The target was the catalytic subunit of molybdopterin synthase from Luteibacter anthropi: MMEVLFHTPLAVEPMLELHAHPECGGLALFVGTVRDHHEGRQVWRLRYTAYEPVAARVIREVEATTKERFGVPYVRIAHRLGDLIIGDVAIVCVVRAPHRAEAFEACRYAVDAVKHGAPIWKEEFYADGSSAFVEGCCIRDDGHDVPHVSPRHPKHTSHG

The starting design was a 69-residue minibinder: MKELKEELRRLAFAIAGAIFEELYDLRLKIKEKGKGSEEGEEILKSIRKLWFKVKKEFRKALQKIKNLQ

Computed backbone of the complex, before any changes:
């Protein structure tokens, strides 16, 4: 069973498996990094805390269900825990697929599913010395934020 | 006091963790036994709503513990 939660910096390149998967012409990669601001406040650093036994199970389930849902042979997700500084990699998602469309769709679905469903919490530390636990997903309804995205016109969904 | 905040955080984590463990296991059982049934799907929707509510309420609890004087 491959590890999905790491208390050390994430290594992206090994997750790509560039020379495996000869039937795949699509590779989608998402790298989530720590930004220096949030809602107008200067962010100094982040701390990610998780209920690790269940967070790992959720991430592994997302890997498996994403493969099944999109018919793709390879989905790998890694999430970093602990203290991160600006620019550190918090999450990596790699999808290998026959073509780019399902690679992108699967990658977006998987990242959103982890961010919404995994019991991982984010504490932002601000330049003024304060900190807050913040929500990591978009806020529209009472937690009904798992995207059901049609692949018809994905360029309007932006990066997010 | 720092020690009290840490004890409260640990307790909250233990409670939320236990809930997540049980909800996850229950969901797996319902997915196996109730696959394709309308009743099974309704139970899965309820579990999902509770999951997200627990996640949100735990975040609020962590914030309140952090704000203790």
């Amino acid at each position: 069973m491959m590890e999905v939660l790491f208390h050390t910096p994430l290594a992206v390149e090994p997750m790509l498996e560039l020379h495996a998967h000869p039937e795949c012409g699509g590779l989608a990669l998402f790298v989530g990094t720590v930004r220096d601001h949030h809602e107008g406040r200067q962010v100094w650093r982040l701390r990610y805390t998780a209920y690790e036994p269940v967070a790992a199970r959720v991430i592994r389930e997302v890997e498996a269900t994403t493969k099944e849902r999109f018919g793709v042979p390879y989905v790998r997700i890694a999430h970093r825990l602990g203290d991160l500084i600006i620019g550190d990699v918090a999450i990596v998602c790699v999808v290998r697929a026959p073509h780019r469309a399902e690679a992108f769709e699967a990658c977006r679905y998987a990242v959103d599913a982890v961010k919404h469903g995994a019991p991982i919490w984010k504490e932002e530390f601000y330049a003024d010395g304060s900190s807050a636990f913040v929500e990591g997903c978009c806020i529209r309804d009472d937690g009904h934020d798992v995207p059901h995205v049609s692949p018809r016109h994905p360029k309007h969904t932006s990066h997010g | 006091m720092k020690e009290l905040k840490e004890e409260l955080r640990r307790l909250a984590f233990a409670i939320a963790g236990a809930i997540f463990e049980e909800l996850y296991d229950l969901r797996l059982k319902i997915k196996e036994k109730g696959k394709g049934s309308e009743e099974g799907e309704e139970i899965l929707k309820s579990i999902r709503k509770l999951w997200f509510k627990v996640k949100k309420e735990f975040r609020k609890a962590l914030q309140k513990i952090k704000n203790l004087q």

The binder met the target with two helices. Helix 1 lay against target Y51 and the helical stretch bearing V54, R57, V58 and E61. Helix 2 ran from target H116 and G117 across the strand residues W121 and F133, and both helices touched W121. None of these binders was made or assayed, so every structure and binding effect is a prediction. All mutations were in the binder, and each mutant was compared with its parent, the best design up to that point.

The first mutant combined Y24F and K55I, which were predicted to make it superior to the starting design. In helix 1, F24 gave up the tyrosine's hydrogen bonds to target R57 and E61 but lay against R57, V58 and E61. In helix 2, I55 lost the lysine's hydrogen bonds to the target backbone at K115, H116 and A118, keeping a main-chain bond to W121. Removing polar groups that are costly to strip of water may have offset these losses. Both mutations were carried forward.

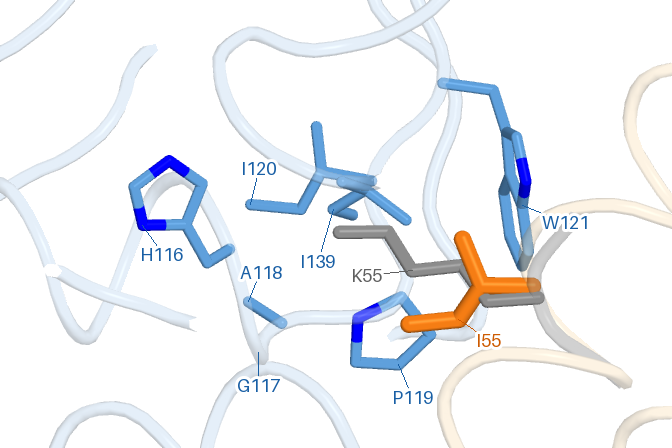
K55I near target H116, G117, A118 and W121, with the old side chain gray, the new one orange and the target's residues blue. Throughout, dashed lines are the polar contacts of just the one model drawn; the text goes by what most predictions agree on, which may be fewer bonds.

With R59N and L62F engineered into helix 2, the target was expected to find the binder a far looser partner. R59 had stretched across target W121, F133, V134 and E135, whereas the shorter asparagine reached only W121. F62 touched W121 and F133 just as leucine had. Lost reach at position 59 was the likelier cause, although binder R9 also came near the like-charged target R47.

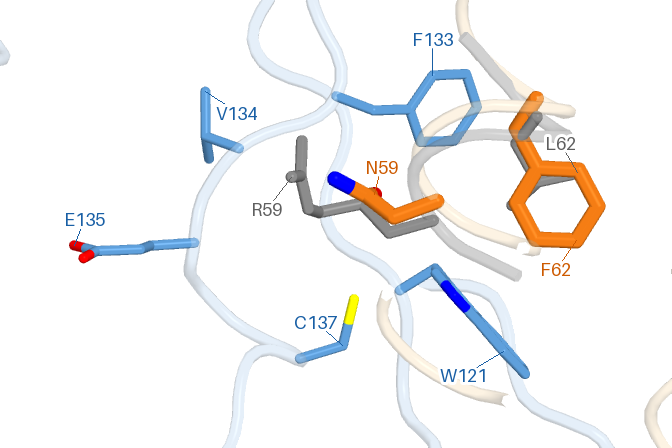
R59N and L62F beside target W121, F133, V134 and E135.

E21I with R59G was computed to be strongly affinity-reducing. E21, in helix 1, had formed a hydrogen bond with target Y51 and a salt bridge with R57, and had rested against V54. Isoleucine retained only nonpolar contact with Y51. Glycine at position 59 scarcely grazed target W121 and F133. Both helices lost interactions, so either mutation could have been responsible.

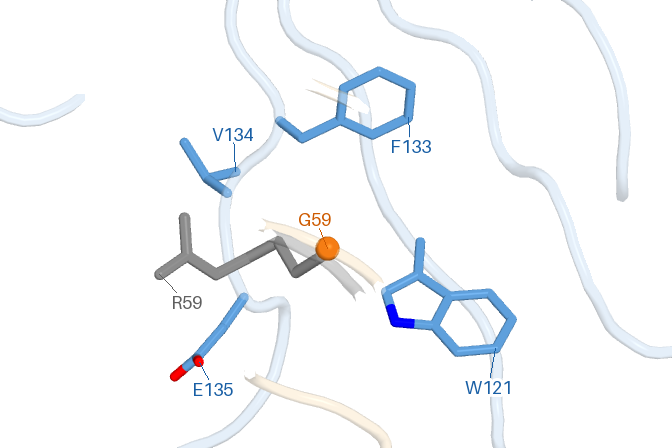
R59G with target W121, F133, V134 and E135.

In terms of predicted binding, F13M and K45R made the binder superior to its parent. F13, in helix 1, had contacted target T49, A50 and Y51; methionine exchanged T49 for W121. Its flexible, nonpolar chain may have fitted better between the target's aromatic rings. Position 45, in helix 2, made no lasting target contact with either side chain, although a contribution could not be excluded. This mutant became the parent.

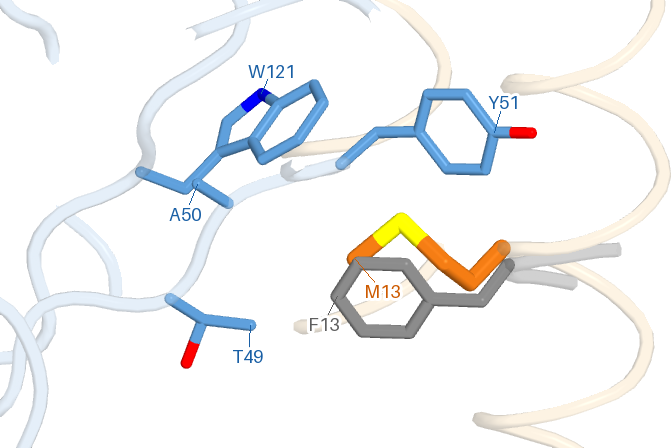
F13M among target T49, A50, Y51 and W121.

When G17F and F52Y were introduced, the modelled binder became a much poorer partner, and no reliable bound arrangement emerged. In the parent, G17 of helix 1 had lightly brushed target Y51, and F52 of helix 2 had leaned on target H116. A phenyl ring may not have fitted where glycine sat, but there were no dependable new contacts from which to judge either mutation.

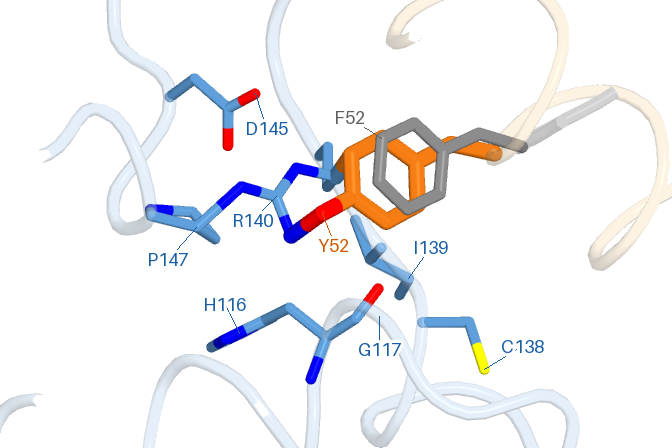
F52Y with target H116, G117, I139 and R140.

The pair E21V and R48S was predicted to reduce affinity sharply. Valine made only glancing contact with target Y51 and V54 and could not replace glutamate's hydrogen bond or salt bridge. In helix 2, R48 had lain against target H144 and D145, while serine merely skimmed G143. As with E21I, a large decline accompanied removal of the carboxylate.

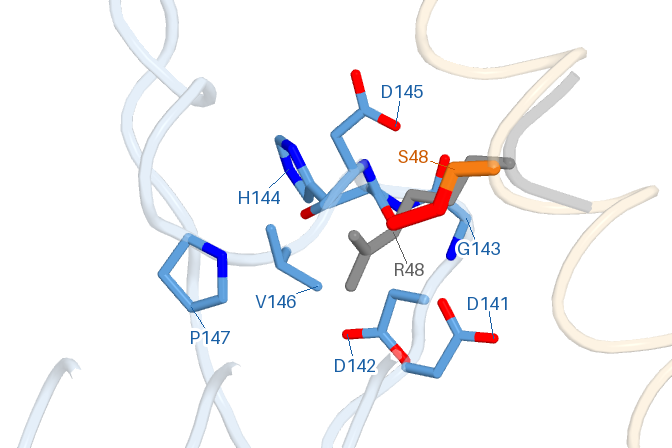
R48S near target G143, H144 and D145.

F24Y and I55K, which restored two starting residues, left the binder on par with its parent in predicted binding. Y24 recovered its hydrogen bonds to target R57 and E61, and K55 its bonds to the target backbone at K115, H116 and A118. Binder K66 lost a bond to the backbone of target S131. The earlier advantage of F24 and I55 was therefore uncertain, or dependent on the surrounding sequence. The parent was retained.

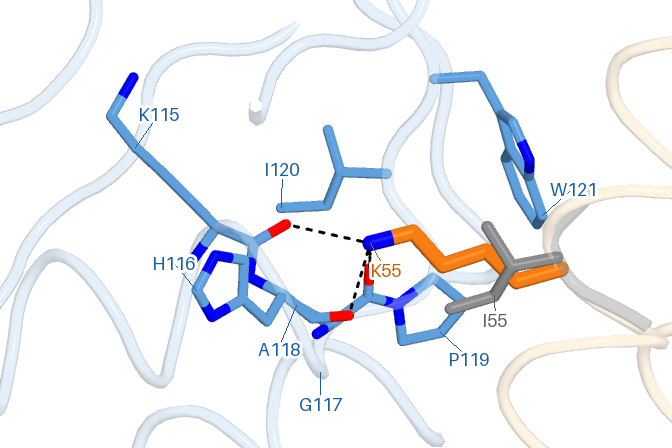
I55K beside target K115, H116, A118 and W121.

Given I55L and Q63W, the binder was expected to hold the target more loosely. Leucine added contact with target P119 and W121. Further along helix 2, however, Q63 had hydrogen-bonded to the backbone of target F133, and tryptophan hardly met that residue. Binder R59 also lost its bond to F133. An exposed backbone edge offers polar partners, which plausibly suited a glutamine amide better than a bulky ring.

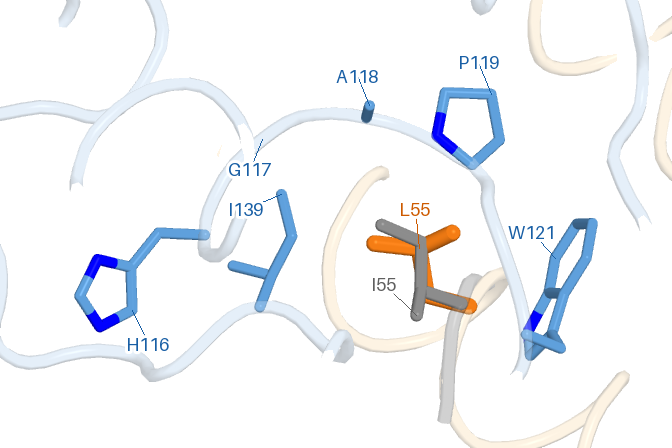
I55L beside target G117, P119 and W121.

F24L with L62Y was modelled as severely affinity-reducing. Leucine at position 24 kept contact with target R57 but fell short of V58 and E61. Tyrosine at position 62 touched target F133 but no longer W121, and binder R59 and K66 lost bonds to the target backbone. Although binder W51 gained contact with target P119, thinner packing at both mutated sites offered a reasonable explanation.

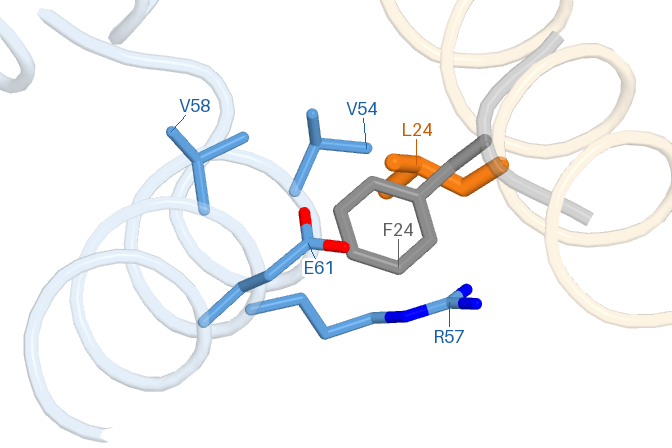
F24L facing target V54, R57, V58 and E61.

For binding the target, L44F and I55V were predicted to make the binder far inferior to its parent. Position 44, in helix 2, had no persistent target contact before or after. V55 kept the main-chain bond to target W121 and also lay against that residue, while binder R59 lost its bond to target F133. These small changes did not explain so large a decline.

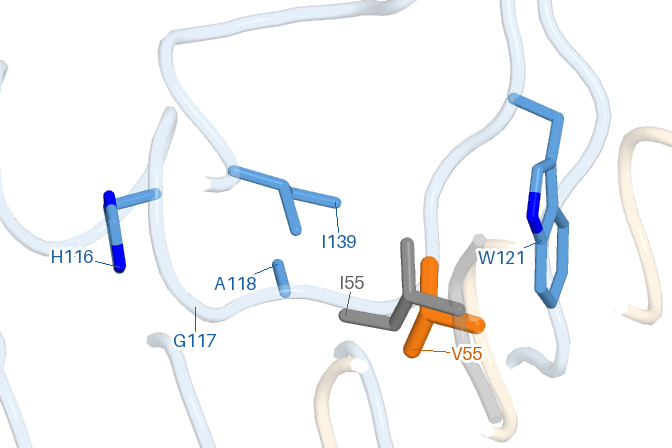
I55V near target G117, A118 and W121.

Once E21L and L28I were placed in helix 1, the target was expected to find a far looser partner. L21 rested on target V54 but lost the interactions with Y51 and R57. Position 28 remained marginal, with leucine grazing target R57 and E61 and isoleucine only R57. Isoleucine, valine and leucine at position 21 had all accompanied large losses, suggesting that nonpolar bulk could not replace glutamate's polar interactions.

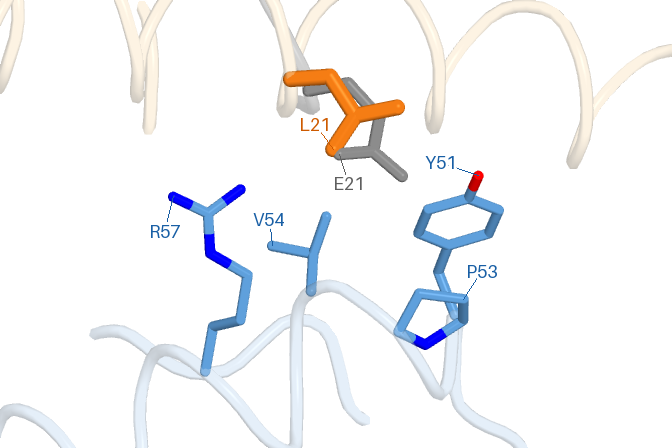
E21L with target Y51, P53, V54 and R57.

R48V with L62F was computed to be about affinity-neutral, and the parent was kept. V48 gave up contact with target H144 and D145, while F62 maintained contact with W121 and F133. Binder K66 gained a salt bridge to target E123, although it and R59 lost bonds to the target backbone. Those bonds thus appeared dispensable here. This tolerance also pointed to R59N and E21V as the likelier culprits in the earlier mutants altered at positions 62 and 48.

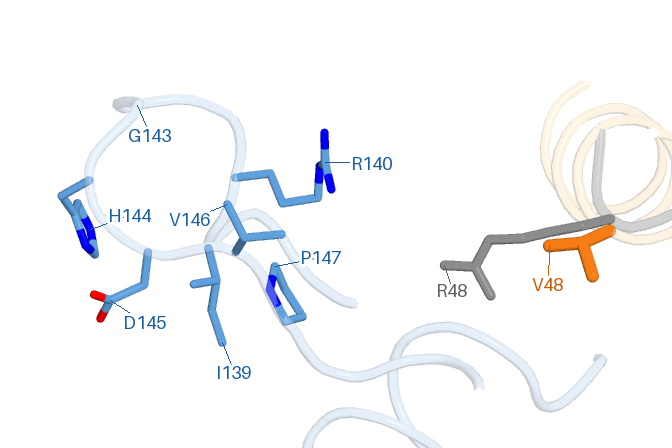
R48V near target G143, H144 and D145.

In predicted binding, G17V and K66N left the binder far below its parent. Valine pressed against target Y51, and binder F24 lost contact with target E61. Near the end of helix 2, N66 preserved the hydrogen bonds to target S131 but not the lysine's packing against S131 and F133. Both larger residues at position 17 had accompanied large losses, so crowding near Y51 was a plausible, though unisolated, cause.

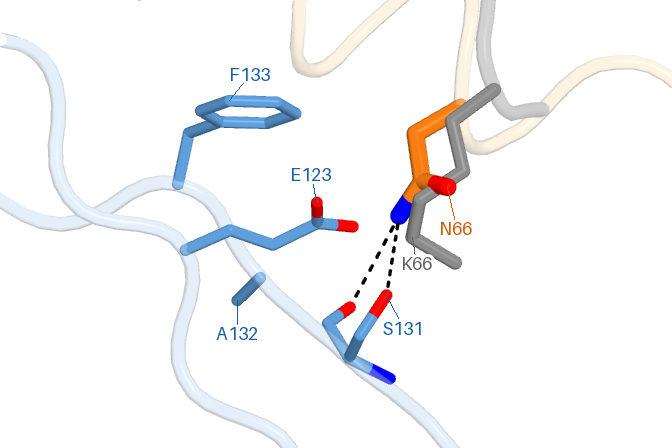
K66N beside target E123, S131, A132 and F133.

With L28M and W51N built in, the target was predicted to find the binder a tighter partner. M28 settled against target E61, which leucine had only brushed. In helix 2, N51 kept the tryptophan's hydrogen bond to the backbone of target G117 but surrendered contact with V54 and V58. The binder shifted: its F20 met target Y51, its I55 met G117, and its K31 hydrogen-bonded to T65. The smaller residue may have permitted this reseating, though the mutations were not separated. Both passed into the new parent.

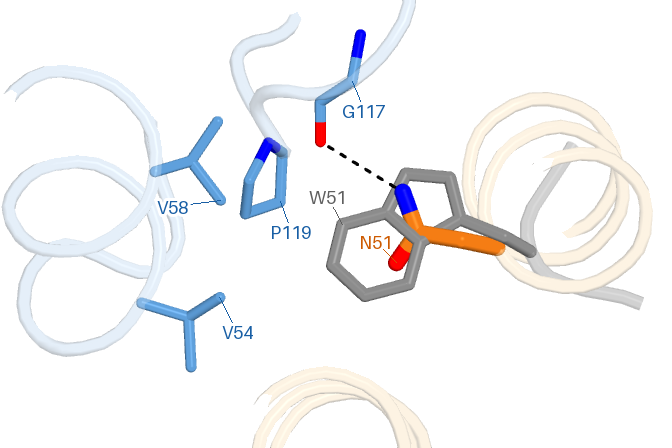
W51N with target V54, V58, G117 and P119.

F20Y with K49R was modelled as affinity-reducing. Y20, in helix 1, touched the same target residues as phenylalanine: Y51, V54, P119 and W121. R49, in helix 2, gained contact with target H144. No lost contact accounted for the decline, but the added hydroxyl may have been poorly accommodated in a largely nonpolar pocket.

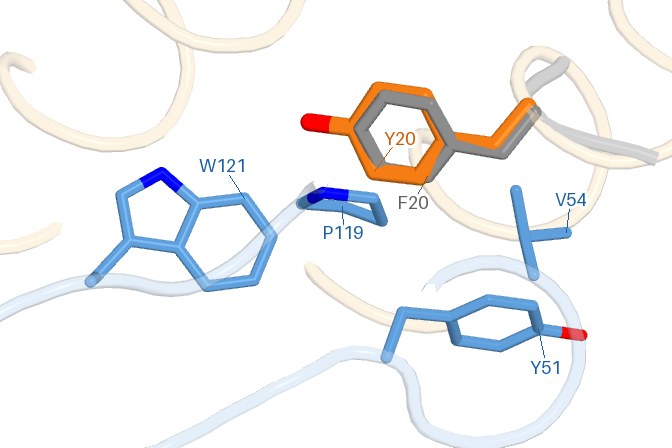
F20Y among target Y51, V54, P119 and W121.

As a binder of the target, the mutant bearing F24D and R59H was predicted to be far inferior to its parent. D24 touched target V54 and formed a salt bridge with R57, but binder D25 lost its own bridge to R57, and the ring's contacts with V58 and E61 disappeared. Of arginine's partners, H59 reached only target F133. One salt bridge had simply replaced another while both sites lost packing, which probably explained the result.

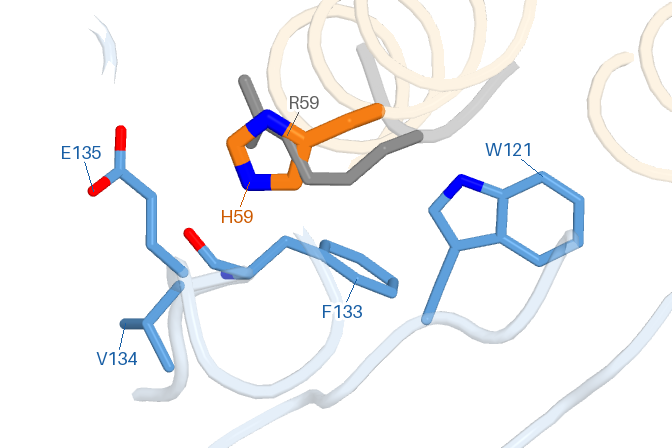
R59H beside target W121, F133, V134 and E135.

After F20I and R59L were introduced, the target was expected to bind far more loosely. I20 kept target V54 and P119 but lost the aromatic Y51 and W121, and binder E21 also parted from Y51. L59 preserved arginine's packing but had neither its positive charge nor its bond to the backbone of target F133. Loss of the ring at position 20 may have unsettled helix 1, although either mutation could have contributed.

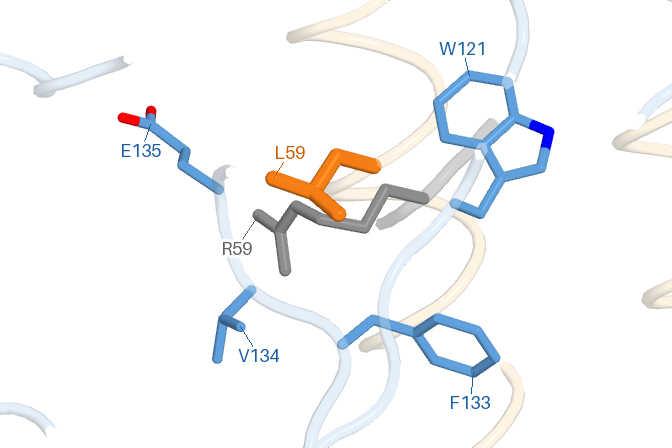
R59L with target W121, F133, V134 and E135.

The best design overall carried F13M, Y24F, L28M, K45R, W51N and K55I. It had a confidently modelled interface and was predicted to bind far better than the starting design.

Its sequence was: MKELKEELRRLAMAIAGAIFEELFDLRMKIKEKGKGSEEGEEILRSIRKLNFKVIKEFRKALQKIKNLQ

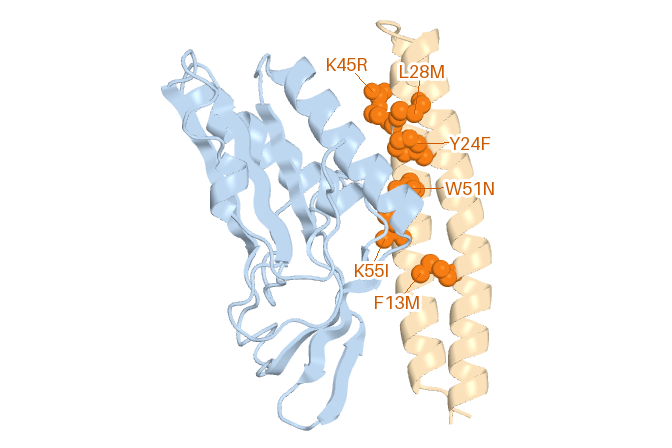
The whole final complex, with the target pale blue, the binder pale orange and the side chains that differ from the start as orange spheres.

The predictions favored a nonpolar core with polar interactions around it, although the paired mutations left individual contributions inferred. On binder helix 1, they favored methionine at 13 and phenylalanine at 20 against target Y51 and W121, glycine at 17, and glutamate at 21 to engage target Y51 and R57. Position 24 suited an aromatic ring across target R57, V58 and E61, with methionine at 28 nearby.

On binder helix 2, the predictions favored asparagine at 51 beside target G117, isoleucine or lysine at 55, and arginine at 59 spanning target W121 and F133 through E135. Leucine or phenylalanine at 62, glutamine at 63 and lysine at 66 completed the contact around target F133. They argued against enlarging G17, making position 21 hydrophobic, replacing R59, removing the ring at 20 or 24, and adding a hydroxyl to the ring at 20 or 62.